Q: The target is a Cytophagales ferredoxin subunit of nitrite reductase or a ring-hydroxylating dioxygenase, possibly a single domain of it.

Target sequence: MNILKQINSAWPTRWAVVFLFLFLNCSPDQSDDPIPYQPFADIVMNLNLPENTGLRSTGGYRYIGGGIRGIILYNQGSNVFYAYERNCSFHPNDACATVNVDVSTLFMIDPCCNSQFNFSTGNPQGGAASRPLRKYRTTLLANTLTITDEIVDQ

Starting minibinder: VHELYELSPEELEQKLHQKLIRFYFKYGKSETGQRIFEFAKEVYFEFRENPDNERVRRRAIIVIEILELL

Modelled complex:
């Protein structure tokens, strides 16, 4: 009784199964939906005001209005500031797709999808997201920080 | 250990940041874990503000080594 001969004759079927698994990776991923865009007027901030005290130290941050769902301003250090769009890059049209600063203050998180984003790069570091957060251009002149609607981390 | 002293400021920052996040998720719910985390976080931001200061850099390396044991 040669059951092994029947297993060997099914060998092409194994390759068909492997081939089918390769096609599963070609499915559209709705997480690739574009983050909505709306133009906004320049946001001009005086870093010497008391409301901006939290921005003066490296790693400091502030929530401000603007963009689609608001902006997280972050002090990267060395007079560099990042302005992150709060609209999550994973399923950006979902009602809950809004990014917060984690209570640890070390990263940003969408509590809806558990996507985690690095503050220094905007890149995902965990969870569902595969794309960075949108980042708007910032310019610092003396103590005046200006945020424009130009996207800079493409 | 000697490899840590060879790292650039950017590499050392990234390593300490990764260890902080890992520690926070593993131990951040306990009172002792929270106290260690807050100390380590203070060392991390001191390093980011003064990455060329040798004493600050040495403290950052020591914290990495401690967090690696946990």
């Amino acid at each position: 009784m040669n059951i092994l001969k029947q297993i060997n004759s099914a060998w092409p079927t194994r390759w068909a199964v492997v081939f089918l698994f390769l096609f599963l990776n070609c499915s559209p991923d709705q997480s690739d939906d574009p983050i909505p865009y709306q133009p906004f007027a320049d946001i001009v901030m005086n870093l010497n005001l008391p409301e901006n005290t939290g921005l003066r130290s490296t790693g400091g941050y502030r929530y401000i209005g603007g963009g689609i769902r608001g902006i997280i301003l972050y002090n990267q250090g060395s007079n560099v500031f990042y302005a992150y769009e709060r609209n999550c890059s994973f399923h950006p049209n979902d009602a809950c797709a809004t990014v917060n600063v984690d209570v640890s203050t070390l990263f940003m998180i969408d509590p809806c999808c558990n996507s985690q984003f690095n503050f220094s790069t905007g890149n995902p570091q965990g969870g569902a997201a595969s794309r960075p957060l949108r980042k708007y251009r910032t310019t610092l002149l003396a103590n005046t920080l200006t945020i424009t609607d130009e996207i800079v981390d493409q | 250990v000697h490899e840590l002293y060879e790292l650039s400021p950017e590499e050392l920052e990234q390593k300490l940041h990764q260890k902080l996040i890992r520690f926070y998720f593993k131990y951040g719910k306990s009172e002792t874990g929270q106290r260690i985390f807050e100390f380590a976080k203070e060392v991390y931001f001191e390093f980011r503000e003064n990455p060329d200061n040798e004493r600050v850099r040495r403290r950052a390396i020591i914290v990495i080594e401690i967090l690696e044991l946990l």

A: All structures and binding effects here are predictions, not measurements, and may be mistaken.

Q: Is the binder mutant p.Lys41Val/p.Phe45Leu/p.Arg48Lys worth synthesizing for tighter binding?

A: No, it is predicted to bind worse. Val41 loses the hydrogen bond to target Ser104's backbone, and Leu45 keeps target Thr58 but loses Gly59 and Leu106. Lys48 gains a bond to target Ser120, but the losses seem to outweigh the gains. No single mutation can be blamed.

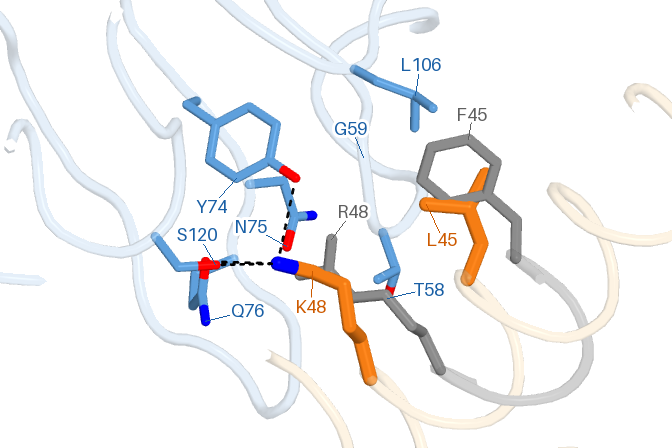
Mutations p.Arg48Lys/p.Phe45Leu, with old side chains gray, new ones orange and target residues, including Thr58, Tyr74 and Gln76, blue. Throughout, dashed lines are the polar contacts of just the one model drawn; some don't hold up in repeat predictions, and the text doesn't count them.

Q: Does p.Phe37Leu bind less well than the starting design?

A: No, it is predicted to bind better and is carried forward. In helix 2, Phe37 rests against target Ser104 and Leu106, whereas Leu37 only grazes Leu106. Binder Tyr24 gains contact with target Asp102, but the contacts don't clearly explain the improvement.

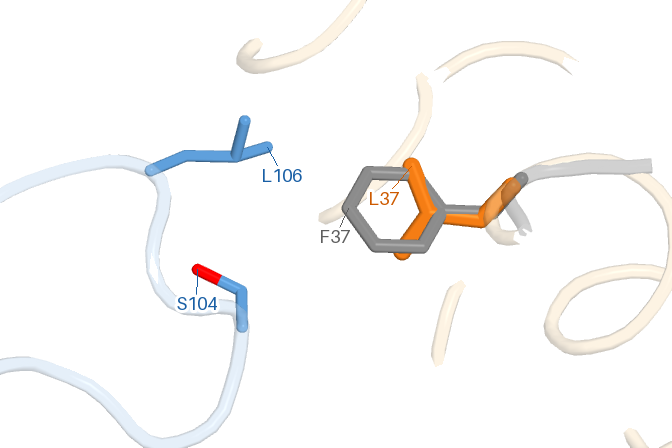
Mutation p.Phe37Leu beside target Ser104 and Leu106.

Q: Is adding p.Arg48Lys alone predicted to give stronger binding?

A: Yes, it appears stronger, and it is kept. Arginine hydrogen-bonds to target Tyr74 and the Gln76 backbone; lysine bonds to Gln76 and Ser120. Binder Glu13 and Glu49 gain bonds to target Ser120 and Ser78, respectively. Lysine's compact charged tip may fit this polar patch better.

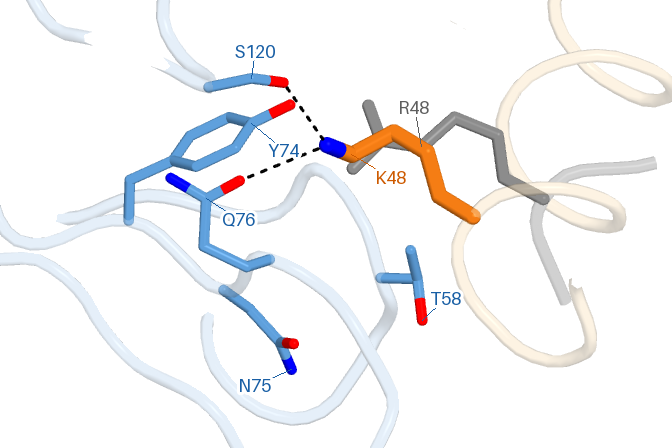
Mutation p.Arg48Lys among target Tyr74, Gln76 and Ser120.

Q: Does p.His17Phe strengthen or weaken the complex?

A: It weakens the modelled complex. His17, in helix 1, touches target Leu106 and hydrogen-bonds to Gln125. Phenylalanine touches both, but its ring has no polar atom to make that bond, which probably explains the loss.

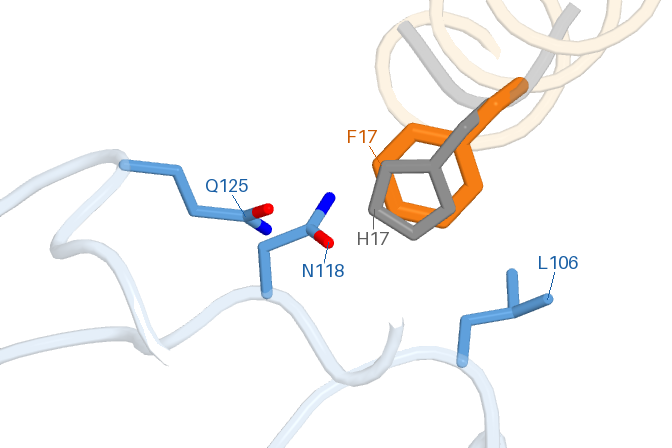
Mutation p.His17Phe near target Leu106, Asn118 and Gln125.

Q: Can you tell me whether p.Tyr24Lys/p.Phe25His/p.Lys41Leu improves or worsens binding?

A: It greatly worsens predicted binding, and the binder docks differently. Tyr24's contacts with target Asp102, Ser104 and Phe107 give way to lysine lying against Thr105 and Leu106. His25 loses target Phe107 and Gln116, and Leu41 cannot hydrogen-bond to target Ser104 or Thr105. Lost aromatic packing and lost bonds may both contribute.

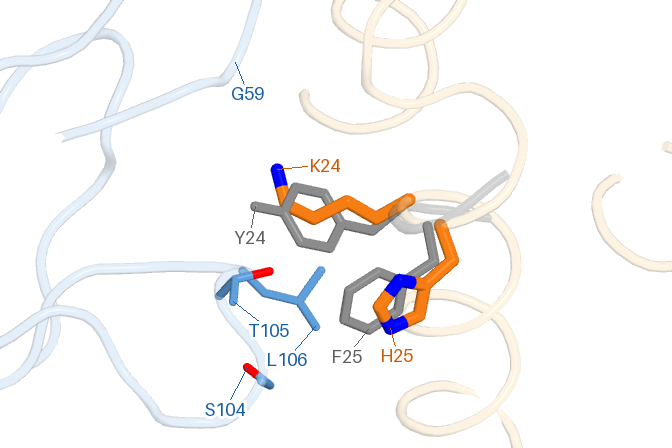
Mutations p.Tyr24Lys/p.Phe25His near target Ser104, Thr105 and Leu106, with the old binder laid onto the new pose.

Q: Is p.Lys48Leu an improvement or a regression over the best design so far?

A: A predicted regression. Leucine leans on target Thr58, but its hydrocarbon side chain cannot replace lysine's hydrogen bonds to target Gln76 and Ser120, the likely cost.

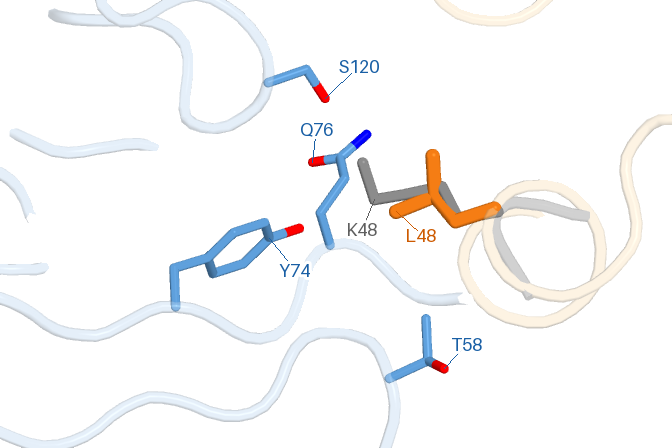
Mutation p.Lys48Leu among target Thr58, Gln76 and Ser120.

Q: Is p.Glu42Gly worth making if I want tighter binding?

A: Probably not; predicted binding looks unchanged, so Glu42 stays. Neither residue at this helix 2 position steadily contacts the target.

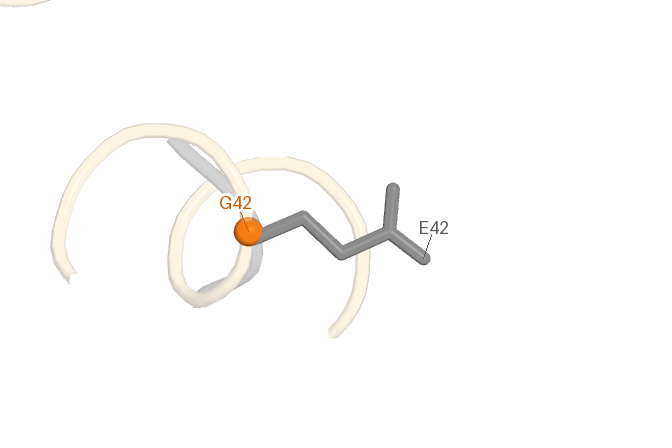
Mutation p.Glu42Gly, with no target residue close enough to draw.

Q: Does p.Pro51Leu bind less well than the best design so far?

A: Yes, less well, by prediction. Pro51, in a binder loop, just brushes target Ser78, and leucine makes no lasting contact. That explains little; proline's rigidity may help shape the loop.

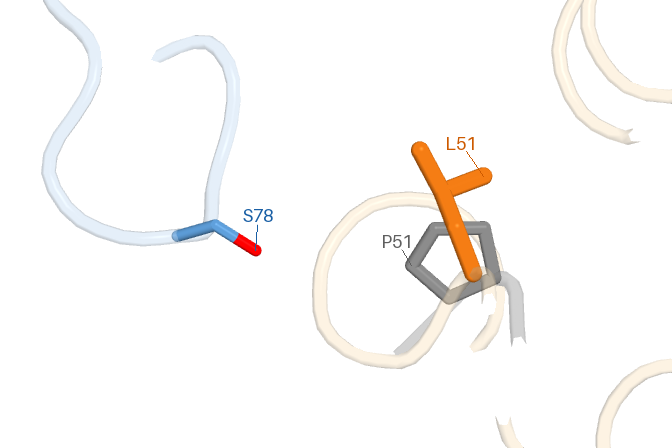
Mutation p.Pro51Leu near target Ser78.

Q: Is p.His17Asn/p.Phe45Tyr/p.Lys48Leu predicted to bind more strongly?

A: Yes, it appears to, and all three mutations are carried forward. Asn17 keeps the hydrogen bond to target Gln125 and adds one to the Leu106 backbone, as suits an amide that both donates and accepts. Tyr45 covers target Thr58 and Gly59 as phenylalanine does, and binder Glu13 gains a bond to target Asn118. Leu48 again trades hydrogen bonds for contact with target Thr58. Since that is unfavorable alone, Asn17, Tyr45 or the combination presumably compensates.

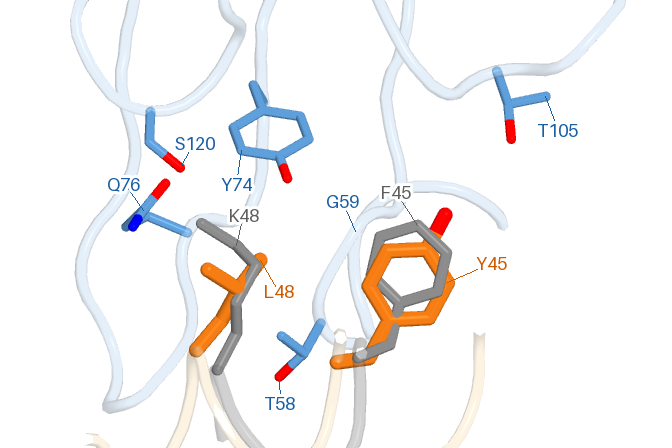
Mutations p.Lys48Leu/p.Phe45Tyr near target Thr58, Gly59 and Gln76.

Q: Does p.Glu49Asp make the complex stronger or weaker?

A: Neither, in the prediction, so Glu49 stays. The shorter acid loses contact with target Gly77 but still hydrogen-bonds to Thr58 and Ser78, which may be why either serves.

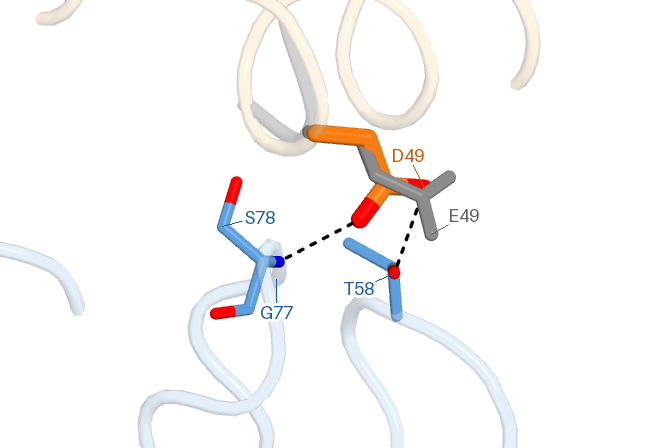
Mutation p.Glu49Asp beside target Thr58, Gly77 and Ser78.

Q: Does p.Leu48Tyr improve or worsen binding?

A: It sharply worsens predicted binding. Leu48 sits against target Thr58, whereas the mutant cannot be placed reliably on the target. The ring may be too bulky here, but there are no dependable contacts to confirm that.

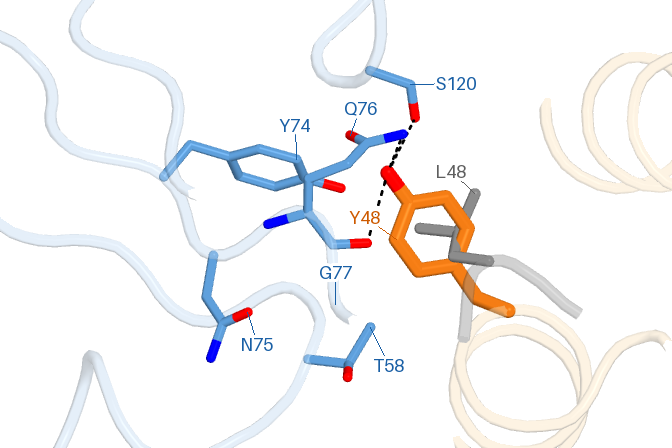
Mutation p.Leu48Tyr with target Thr58, Tyr74 and Gln76.

Q: In terms of binding, is p.Gln34Lys/p.Phe39Ala/p.Glu49Asp an improvement or a regression?

A: Neither; it is computed to be on par and is not kept. Binder positions 34 and 39 have no stable target contact before or after, and Asp49 again preserves bonds to target Thr58 and Ser78.

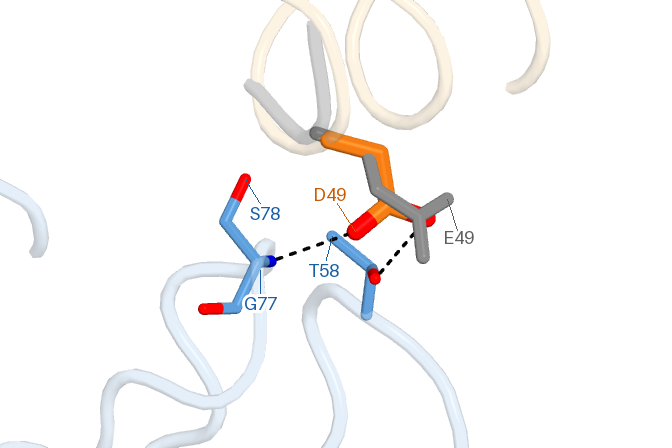
Mutation p.Glu49Asp in this mutant, near target Thr58, Gly77 and Ser78.

Q: Would p.Glu13Leu/p.Lys41Glu/p.Leu48Ala be worth synthesizing for tighter binding?

A: No, it is expected to bind far worse, and no reliable binding arrangement emerges. Leucine cannot make Glu13's hydrogen bonds to target Asn118 and Ser120. Glutamate reverses Lys41's charge and cannot donate its bond to target Ser104's backbone, while Ala48 offers target Thr58 less surface. Any of these could contribute.

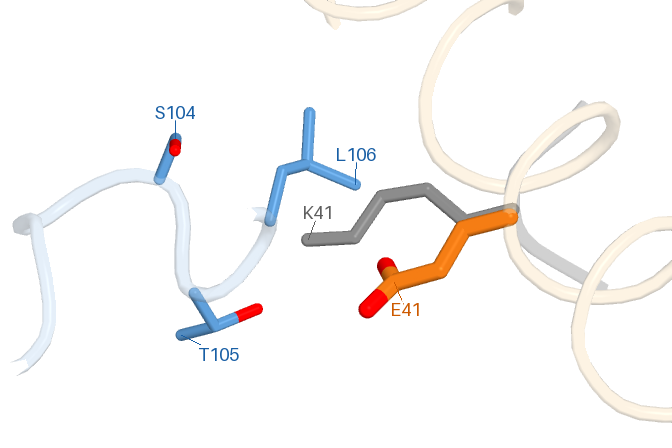
Mutation p.Lys41Glu near target Ser104, Thr105 and Leu106, with the mutant laid onto the earlier design's pose.

Q: Does p.Glu13Ile/p.Gln14His/p.Glu49Trp bind less well than the best design so far?

A: Yes, far less well in the prediction, and the binder shifts. Ile13 loses the bonds to target Asn118 and Ser120, while His14 swaps a faint contact with target Thr121 for one with Asn118. Trp49 reaches target Ser57 and the Thr58 backbone but leaves Gly77 and Ser78. Hydrophobic replacements plausibly suit these polar sites poorly, though their effects can't be separated.

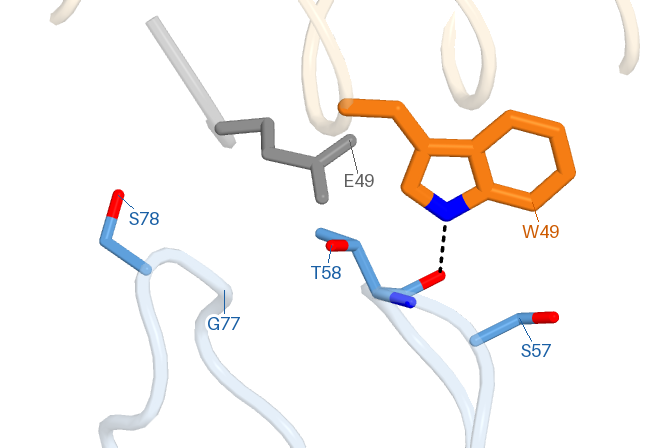
Mutation p.Glu49Trp among target Ser57, Thr58, Gly77 and Ser78.

Q: Is p.Arg55Glu predicted to bind more strongly?

A: No, it appears comparable, so Arg55 stays. This helix 3 position makes no sustained target contact with either charge.

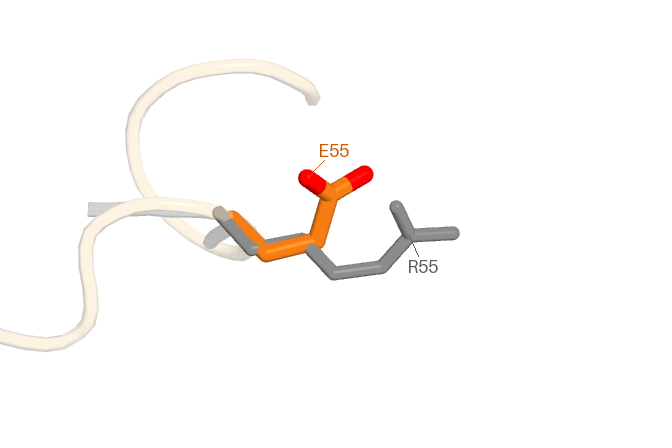
Mutation p.Arg55Glu, with no target residue near enough to show.

Q: Does p.Leu48Val strengthen or weaken the complex?

A: It greatly weakens the modelled complex. Valine touches target Gln76 instead of Thr58, and binder Glu13 loses its bond to target Ser120. Shorter and branched nearer the backbone, valine may both lack the reach and suit the helix less well.

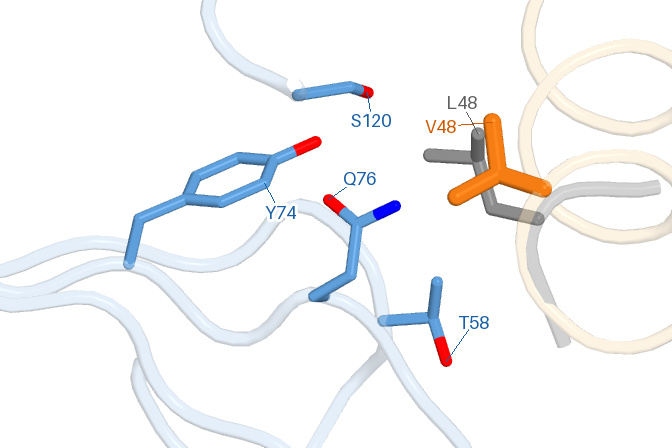
Mutation p.Leu48Val among target Thr58, Gln76 and Ser120.

Q: Which design is best overall?

A: The one carrying p.His17Asn/p.Phe37Leu/p.Phe45Tyr/p.Arg48Leu. It is predicted to bind far better than the start, with a confidently modelled interface.

Final sequence: VHELYELSPEELEQKLNQKLIRFYFKYGKSETGQRILEFAKEVYYEFLENPDNERVRRRAIIVIEILELL

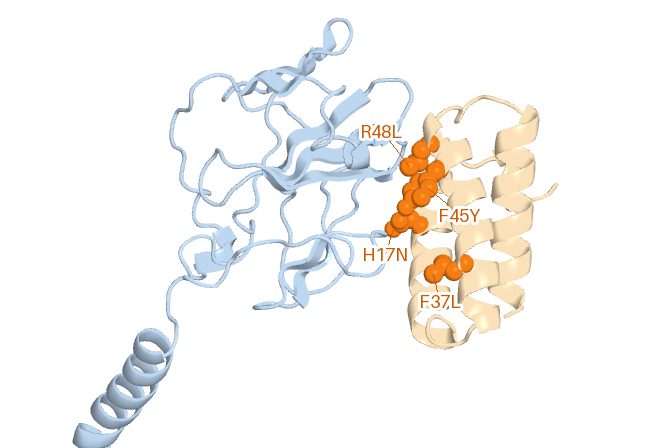
The final complex, with the target pale blue, the binder pale orange and side chains that differ from the start as orange spheres.

Q: What does this target want from a binder?

A: The predictions favor hydrophobic packing on the target loop bearing Ser104, Leu106 and Phe107, supplied by binder Leu20, Ile21, Tyr24 and Phe25. Around it they favor hydrogen-bonding side chains: Glu13 for target Asn118 and Ser120, Asn17 for target Leu106's backbone and Gln125, Lys41 for target Ser104 and Thr105, and either acid at 49 for target Thr58. An aromatic ring at binder position 45 covers target Thr58 and Gly59. Support for binder positions 13, 24, 25, 41 and 45 comes from combined mutations, and for 20 and 21 from contacts alone.

At binder position 37, leucine is favored over phenylalanine. At 48, lysine beats arginine and leucine in single comparisons, though leucine serves alongside Asn17 and Tyr45. The predictions argue against tyrosine or valine at 48, phenylalanine at 17, leucine in place of Pro51, and combinations that strip away the binder's polar anchors.